# Substitutions in a minibinder against eukaryotic translation elongation factor 1 epsilon-1

The target was eukaryotic translation elongation factor 1 epsilon-1.

Target sequence: MAAAAELRLLEKSLGLKPGNKYSAQGERQVPVLQTNNGPSLMGLSTIATHLVKEANKEHLLGSTAEEKALVQQWLEFRITRVDGHSSKEDTQTLLKDLNSYLEDKVYLAGHNTTLADILLYYGLHRFIVDLTVQEKEKYLNVSRWFCHIQHYPDIRQHLSSVVFIKNRLYANSH

Starting binder sequence: SYLDELTPSDQETYESLLILAERYRKNGVSEHQYRLTLDFFALFKKRAEADYRERKAAEGGASN

Modelled complex:
């Protein structure tokens, strides 16, 4: 998904009115937002944080110092691991690490949805949509987390819903 | 060094990763969670240094 299209999804998820203009710079297509009265904002994390503040939803950045730091950690993960090189080995490694982290968690930071969950959902959608049934079972915690996040219609919006076999996803819930 | 010239966003990330690394070292979280934070810190430093080199190249051009 192009960075500008994703930022428009984020604006809608946050309840912001459309009107921001986005461009991309350089070989990496780093997103840029032109502000009315200040310098342009560069980078997904910088722009997304600005939009959250503009929407008066700063709780999405975390509530405690630790939660705020975790949100920043996962935004860096998005920039370096998800948006970086897309080799199959890198994708497998990132899914393995994420799956291990999510073993005992519903959300990436604390006990509520944050910007980390929203941006990781958007960044991973292209990978998760193409997983086989076997791969979804291999990365069971990622699948559970992704399935949970996509149930928020204000987050998923027009993105395709990824099909999961719920008996396998929640094997311990018999 | 590149750490002295971080962007405001990267400065916040750097401080966040320091906070997490210190808390996990002191509080004895799982070795896996602590190691993930250290791995994220290493990846951050590599990206931030690459960004710094790109900025310096754009400012002055290679003279050698």
């Amino acid at each position: 998904m192009a960075a500008a299209a994703e930022l428009r999804l984020l604006e809608k998820s946050l309840g912001l009115k459309p009107g921001n203009k986005y461009s991309a710079q350089g070989e990496r297509q780093v997103p840029v937002l032109q502000t009315n009265n200040g310098p342009s904002l560069m980078g997904l994390s910088t722009i997304a944080t600005h939009l959250v503040k503009e929407a008066n939803k700063e709780h999405l950045l975390g509530s405690t110092a630790e939660e705020k730091a975790l949100v920043q950690q996962w935004l860096e993960f998005r920039i370096t691991r998800v948006d970086g090189h897309s080799s199959k080995e890198d994708t497998q490694t990132l899914l393995k690490d994420l799956n291990s982290y999510l073993e005992d968690k519903v959300y990436l930071a604390g006990h509520n949805t944050t910007l980390a969950d929203i941006l990781l959902y958007y960044g991973l959608h292209r990978f998760i949509v193409d997983l086989t049934v076997q791969e979804k079972e291999k990365y069971l915690n990622v699948s559970r987390w992704f399935c949970h996040i996509q149930h928020y219609p204000d987050i998923r919006q027009h993105l395709s819903s990824v099909v999961f076999i719920k008996n396998r996803l929640y094997a311990n819930s018999h | 060094s590149y750490l002295d010239e971080l962007t405001p966003s990267d400065q916040e990330t750097y401080e966040s990763l320091l906070i997490l690394a210190e808390r996990y070292r002191k509080n004895g979280v799982s070795e896996h969670q602590y190691r993930l934070t250290l791995d994220f810190f290493a990846l951050f430093k590599k990206r931030a240094e690459a960004d710094y080199r790109e900025r310096k190249a754009a400012e002055g051009g290679a003279s050698n």

All structures and binding effects described here are model predictions, and experiments might show otherwise.

## Step 1. F44W

Phe44, in the binder's second helix, lay against target Glu76. Its replacement with tryptophan was computed to be unfavorable, and the starting design remained the parent sequence. The variant could not be placed reliably on the target, so its contacts were unknown, although the larger ring may have lacked room.

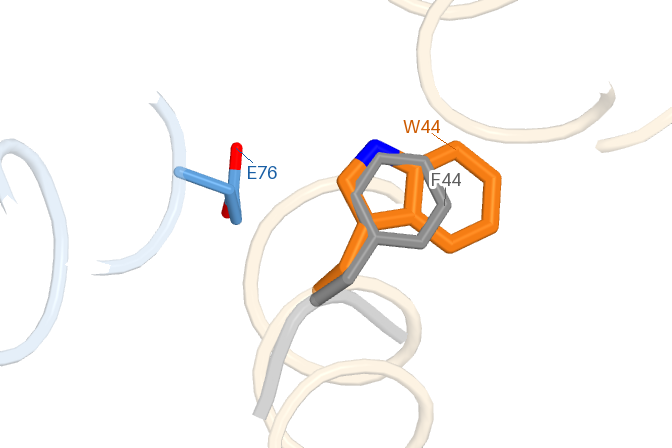
F44W near target Glu76, with the old side chain in gray, the new one in orange and the target residue in blue. These views use one predicted model apiece and draw its polar contacts as dashes; the text counts only contacts that most of the models share.

## Step 2. S9P

In the binder's first helix, Ser9 formed a hydrogen bond with target Thr46. Proline here was computed to be unfavorable and was not kept. It still touched Thr46 but had no hydroxyl to make the bond, a loss that probably contributed to the result.

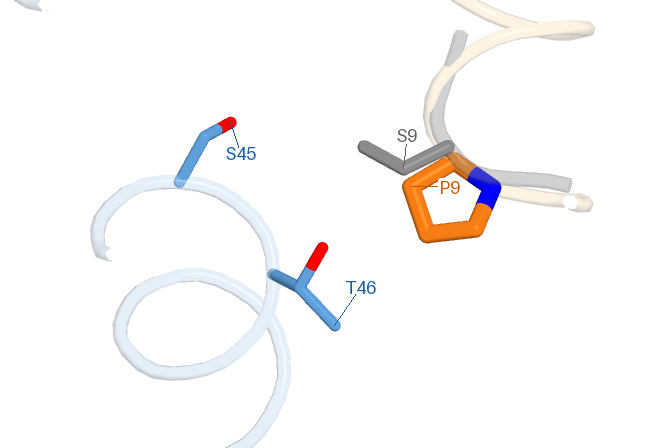
S9P beside target Ser45 and Thr46.

## Step 3. E54R

This substitution reversed the charge of binder Glu54, a second-helix residue that formed a salt bridge with Arg28 in a target loop. The computed effect was neutral, and the parent sequence stood. Arg54 placed a positive charge near Arg28 at no evident cost, suggesting that the original bridge mattered little, perhaps because binder Asp51 also paired with Arg28.

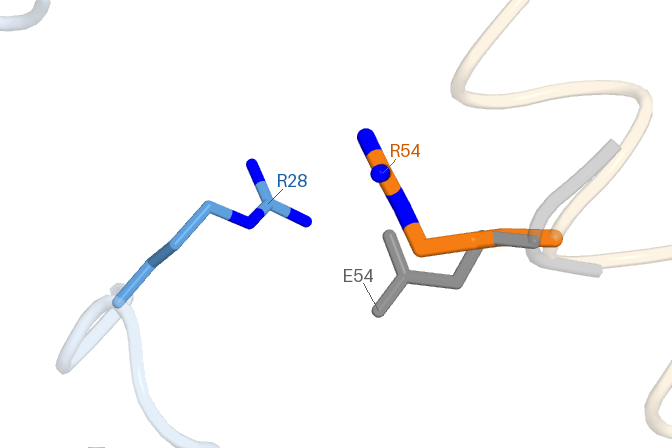
E54R beside target Arg28.

## Step 4. H32G

His32, early in the binder's second helix, rested on target Ser100. Glycine was computed to make little difference and was not adopted. It had no persistent contact with the target, which implied that the histidine contact was dispensable.

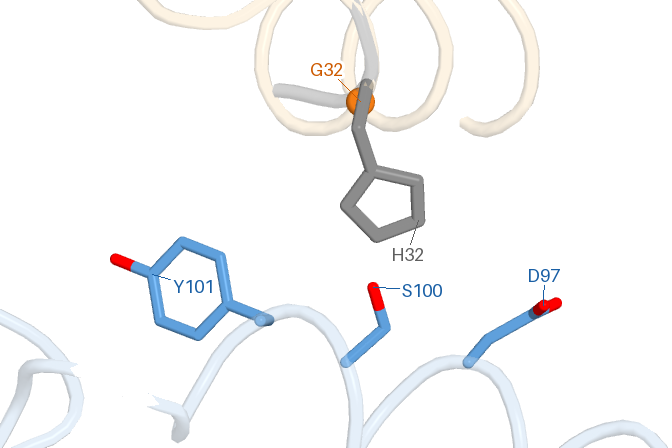
H32G with target Asp97, Ser100 and Tyr101.

## Step 5. I19F

Ile19, in the binder's first helix, only grazed target Ala69. The change to phenylalanine was computed to be strongly favorable and entered the parent sequence. Phe19 lay across target Ala65, Glu66 and Ala69. The small alanine side chains probably left a shallow surface that a flat aromatic ring could cover better than isoleucine.

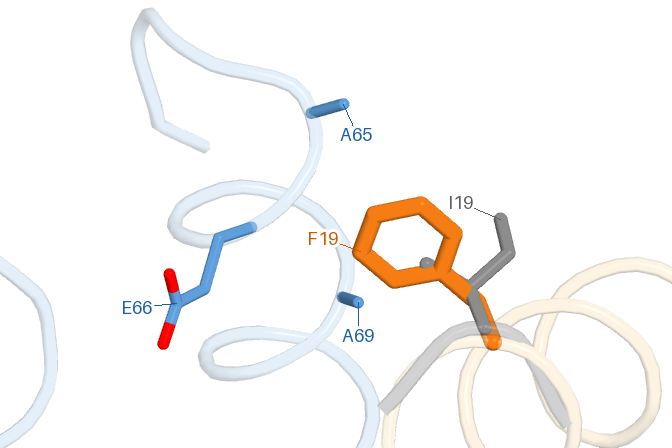
I19F with target Ala65, Glu66 and Ala69.

## Step 6. L20V

The adjacent binder residue, Leu20, nestled among target Ala69, Leu70 and Gln73. Shortening it to valine was computed to be strongly unfavorable, so leucine stayed. No dependable bound arrangement emerged. Valine may have been too short to fill this largely nonpolar patch, and its branching near the backbone generally suits helices less well.

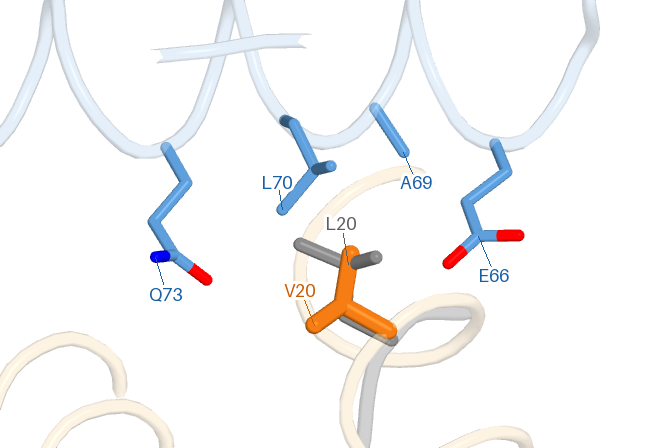
L20V with target Glu66, Ala69, Leu70 and Gln73.

## Step 7. S16F+L43S

Binder Ser16, in the first helix, contacted target Ala69 and Gln72, while binder Leu43, in the second, leaned on target Arg81. Together the substitutions were computed to be strongly unfavorable, and both were discarded. The variant's position on the target was uncertain. Crowding by Phe16 and loss of the leucine's packing were both plausible causes, but this step could not separate them.

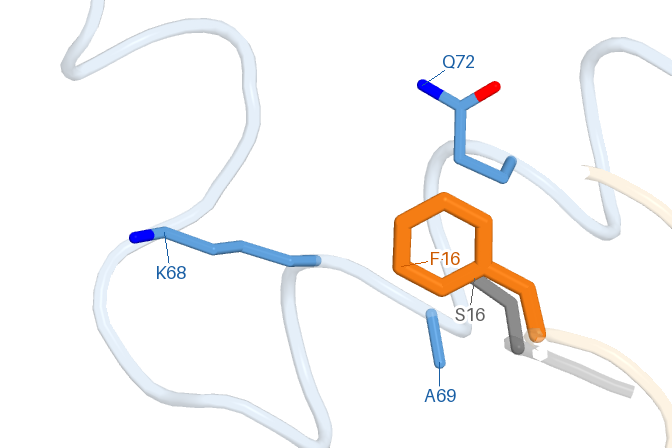
S16F with target Lys68, Ala69 and Gln72.

## Step 8. E12L+A50R

Glu12, in the binder's first helix, touched target Gln72, whereas Ala50, in its second, had no consistent target partner. The pair of substitutions was computed to be favorable and was carried forward. Leu12 kept the Gln72 contact, and Arg50 lay against target Arg28 despite their shared positive charge. Leucine may have offered a better packing surface, and arginine side chains can stack, but neither change was tested alone.

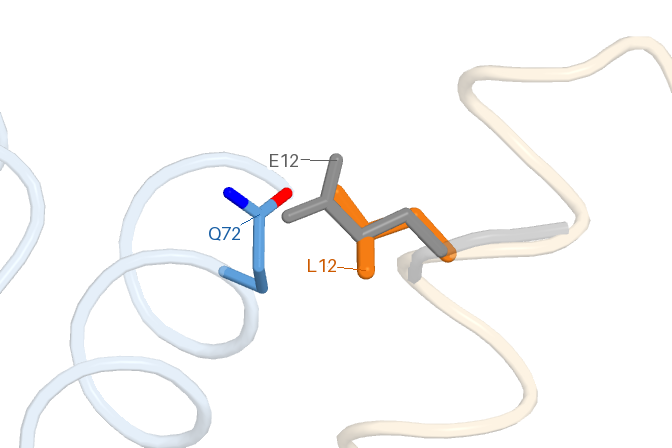
E12L beside target Gln72.

## Step 9. R23M

Arg23, in the binder's first helix, lay along target Glu66 and formed a salt bridge with it. Methionine was computed to be neutral, leaving the parent sequence unchanged. Met23 preserved the packing without the charge pair, suggesting that covering Glu66 mattered more here than complementing its charge.

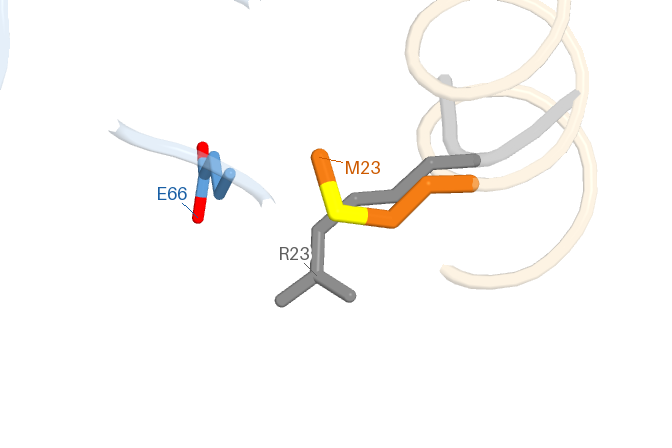
R23M beside target Glu66.

## Step 10. F40W

From the binder's second helix, Phe40 contacted target Gln73, Trp74 and Phe77. Tryptophan was computed to be strongly unfavorable and was rejected. It touched the same residues, and binder His32 gained a hydrogen bond to target Ser100. However, binder Leu36 lost contact with target Trp74 and Tyr101, and binder Tyr24 lost its hydrogen bond to target Glu66. The added bulk probably shifted the binder away from these partners.

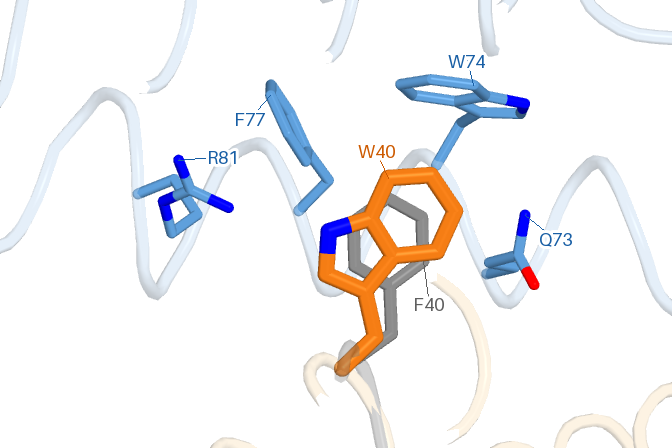
F40W with target Gln73, Trp74, Phe77 and Arg81.

## Step 11. Y24L

Tyr24, late in the binder's first helix, rested against target Glu66 and was hydrogen-bonded to it. Exchanging it for leucine was computed to be unfavorable, and tyrosine was retained. Leu24 made no lasting target contact, presumably because it lacked both the reach and the hydroxyl of tyrosine.

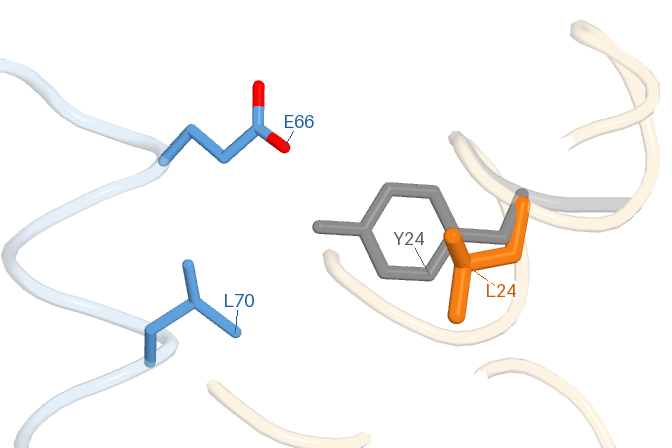
Y24L with target Glu66 and Leu70.

## Step 12. S16M

Binder Ser16, which sat against target Ala69 and Gln72, was now replaced on its own. The substitution was computed to be strongly unfavorable and was dropped. Met16 touched the same residues, but binder Thr13, one helical turn away, lost contact with target Glu76. A large side chain may have wedged the helices apart, an interpretation also consistent with the phenylalanine variant in step 7.

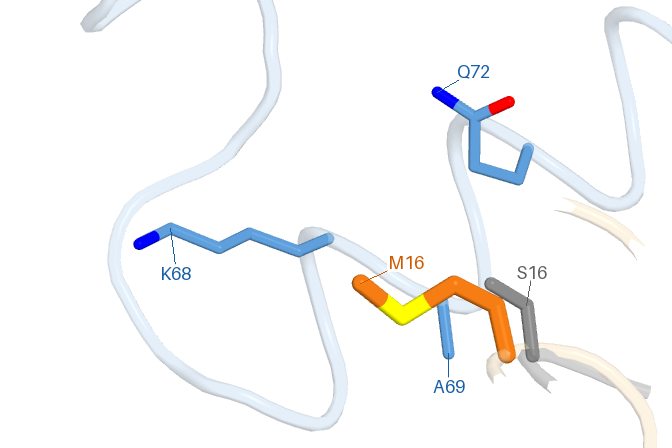
S16M with target Lys68, Ala69 and Gln72.

## Step 13. T37K+E54G

In the binder's second helix, Thr37 was hydrogen-bonded to target Gln73, and Glu54 paired with target Arg28. Changing both was computed to be strongly unfavorable, and neither change was kept. Lys37 only brushed Gln73, and Gly54 no longer engaged the target. Binder Tyr24 also lost its hydrogen bond to target Glu66, while binder Asp39 came near the similarly charged target Asp97. The tolerance of position 54 in step 3 pointed toward T37K as the main cause, although glycine could also have weakened the helix.

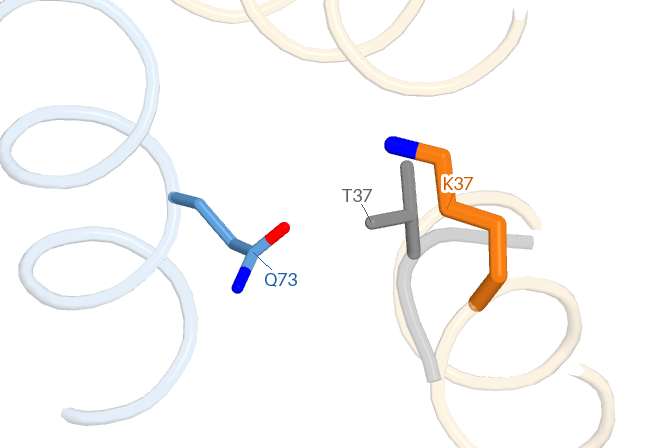
T37K beside target Gln73.

## Step 14. R47K

Arg47, in the binder's second helix, formed a salt bridge with target Glu76 and lay over target Thr80. Lysine was computed to be strongly unfavorable, so arginine remained. Lys47 kept both interactions, though binder Arg50 no longer rested against target Arg28. These contacts did not readily explain so large an effect; arginine's broad, flat guanidinium group may have provided a geometry that lysine could not.

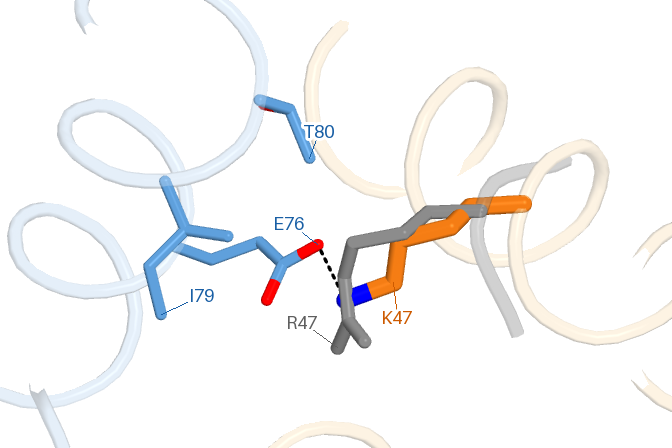
R47K with target Glu76, Ile79 and Thr80.

## Step 15. F40T

Threonine replaced binder Phe40, whose ring met target Gln73, Trp74 and Phe77. This substitution was computed to be strongly favorable and joined the parent sequence. Thr40 contacted target Gln73 and Glu76, while binder Leu36 newly reached target Phe77 and binder Leu43 reached target Thr80. Taken with the tryptophan result, this suggested that a smaller residue let the second helix settle closer to the target.

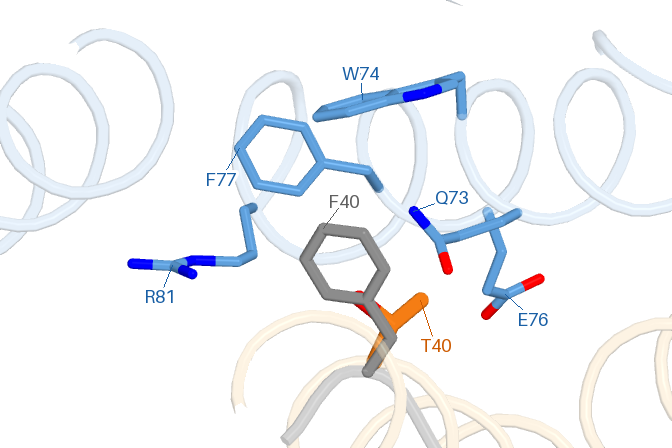
F40T with target Gln73, Trp74, Glu76, Phe77 and Arg81.

## Step 16. A62D

Ala62, near the binder's C terminus, had no regular contact with the target. Aspartate was computed to be neither favorable nor unfavorable and was not adopted. Asp62 likewise found no partner, probably lying too far from the interface for its charge to matter.

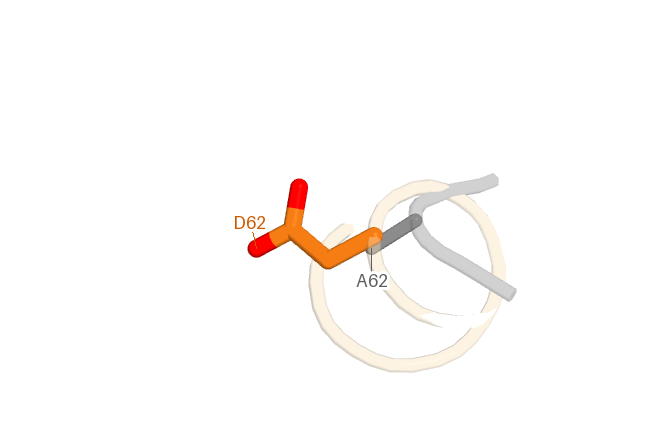
A62D, with no target residue near enough to be drawn.

## Step 17. V29G

Val29, in the loop joining the binder's helices, made no sustained target contact. The computed effect of glycine was neutral, and the parent sequence was kept. Gly29 also stayed clear of the target. Binder Tyr24 lost its packing against target Glu66, and binder Gln33 lost a hydrogen bond to target Lys105, suggesting that these particular interactions contributed little.

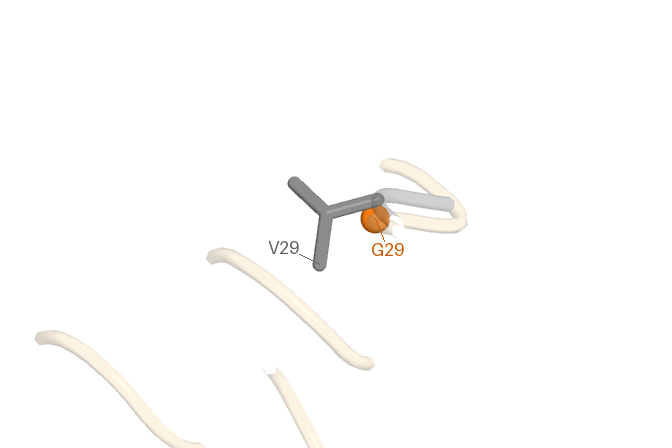
V29G, with no target residue close enough to appear.

## Final design and interface preferences

The best design carried E12L+I19F+F40T+A50R. It was computed to be far more favorable than the starting design, and its interface was predicted with confidence.

Final binder sequence: SYLDELTPSDQLTYESLLFLAERYRKNGVSEHQYRLTLDTFALFKKRAERDYRERKAAEGGASN

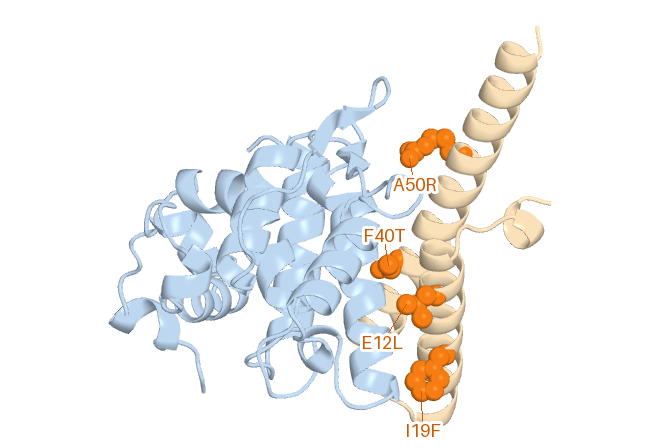
The whole final complex, with the target in pale blue, the binder in pale orange and the side chains that differ from the start as orange spheres.

Along the binder's first helix, the predictions favored close coverage of the target helix from Ala65 to Gln73. This meant an aromatic ring at binder position 19, leucine rather than valine at 20, and a small residue such as serine at 16. On either side, they favored the hydroxyl-bearing binder residues Ser9 and Tyr24, hydrogen-bonded to target Thr46 and Glu66, respectively.

Along the second helix, they favored compact threonine at position 40, with binder Leu36 and Leu43 reaching target Phe77 and Thr80. Opposite target Glu76, they preferred phenylalanine to tryptophan at binder position 44 and arginine to lysine at 47. The hydrogen bond from binder Thr37 to target Gln73 appeared worth preserving, and binder Leu12 and Arg50 helped jointly, but both conclusions rested on paired substitutions. Binder positions 23, 29, 32, 54 and 62 tolerated the single changes tried. The predictions argued against proline at position 9, shortening the side chains at 20 or 24, and adding bulk at 16, 40 or 44.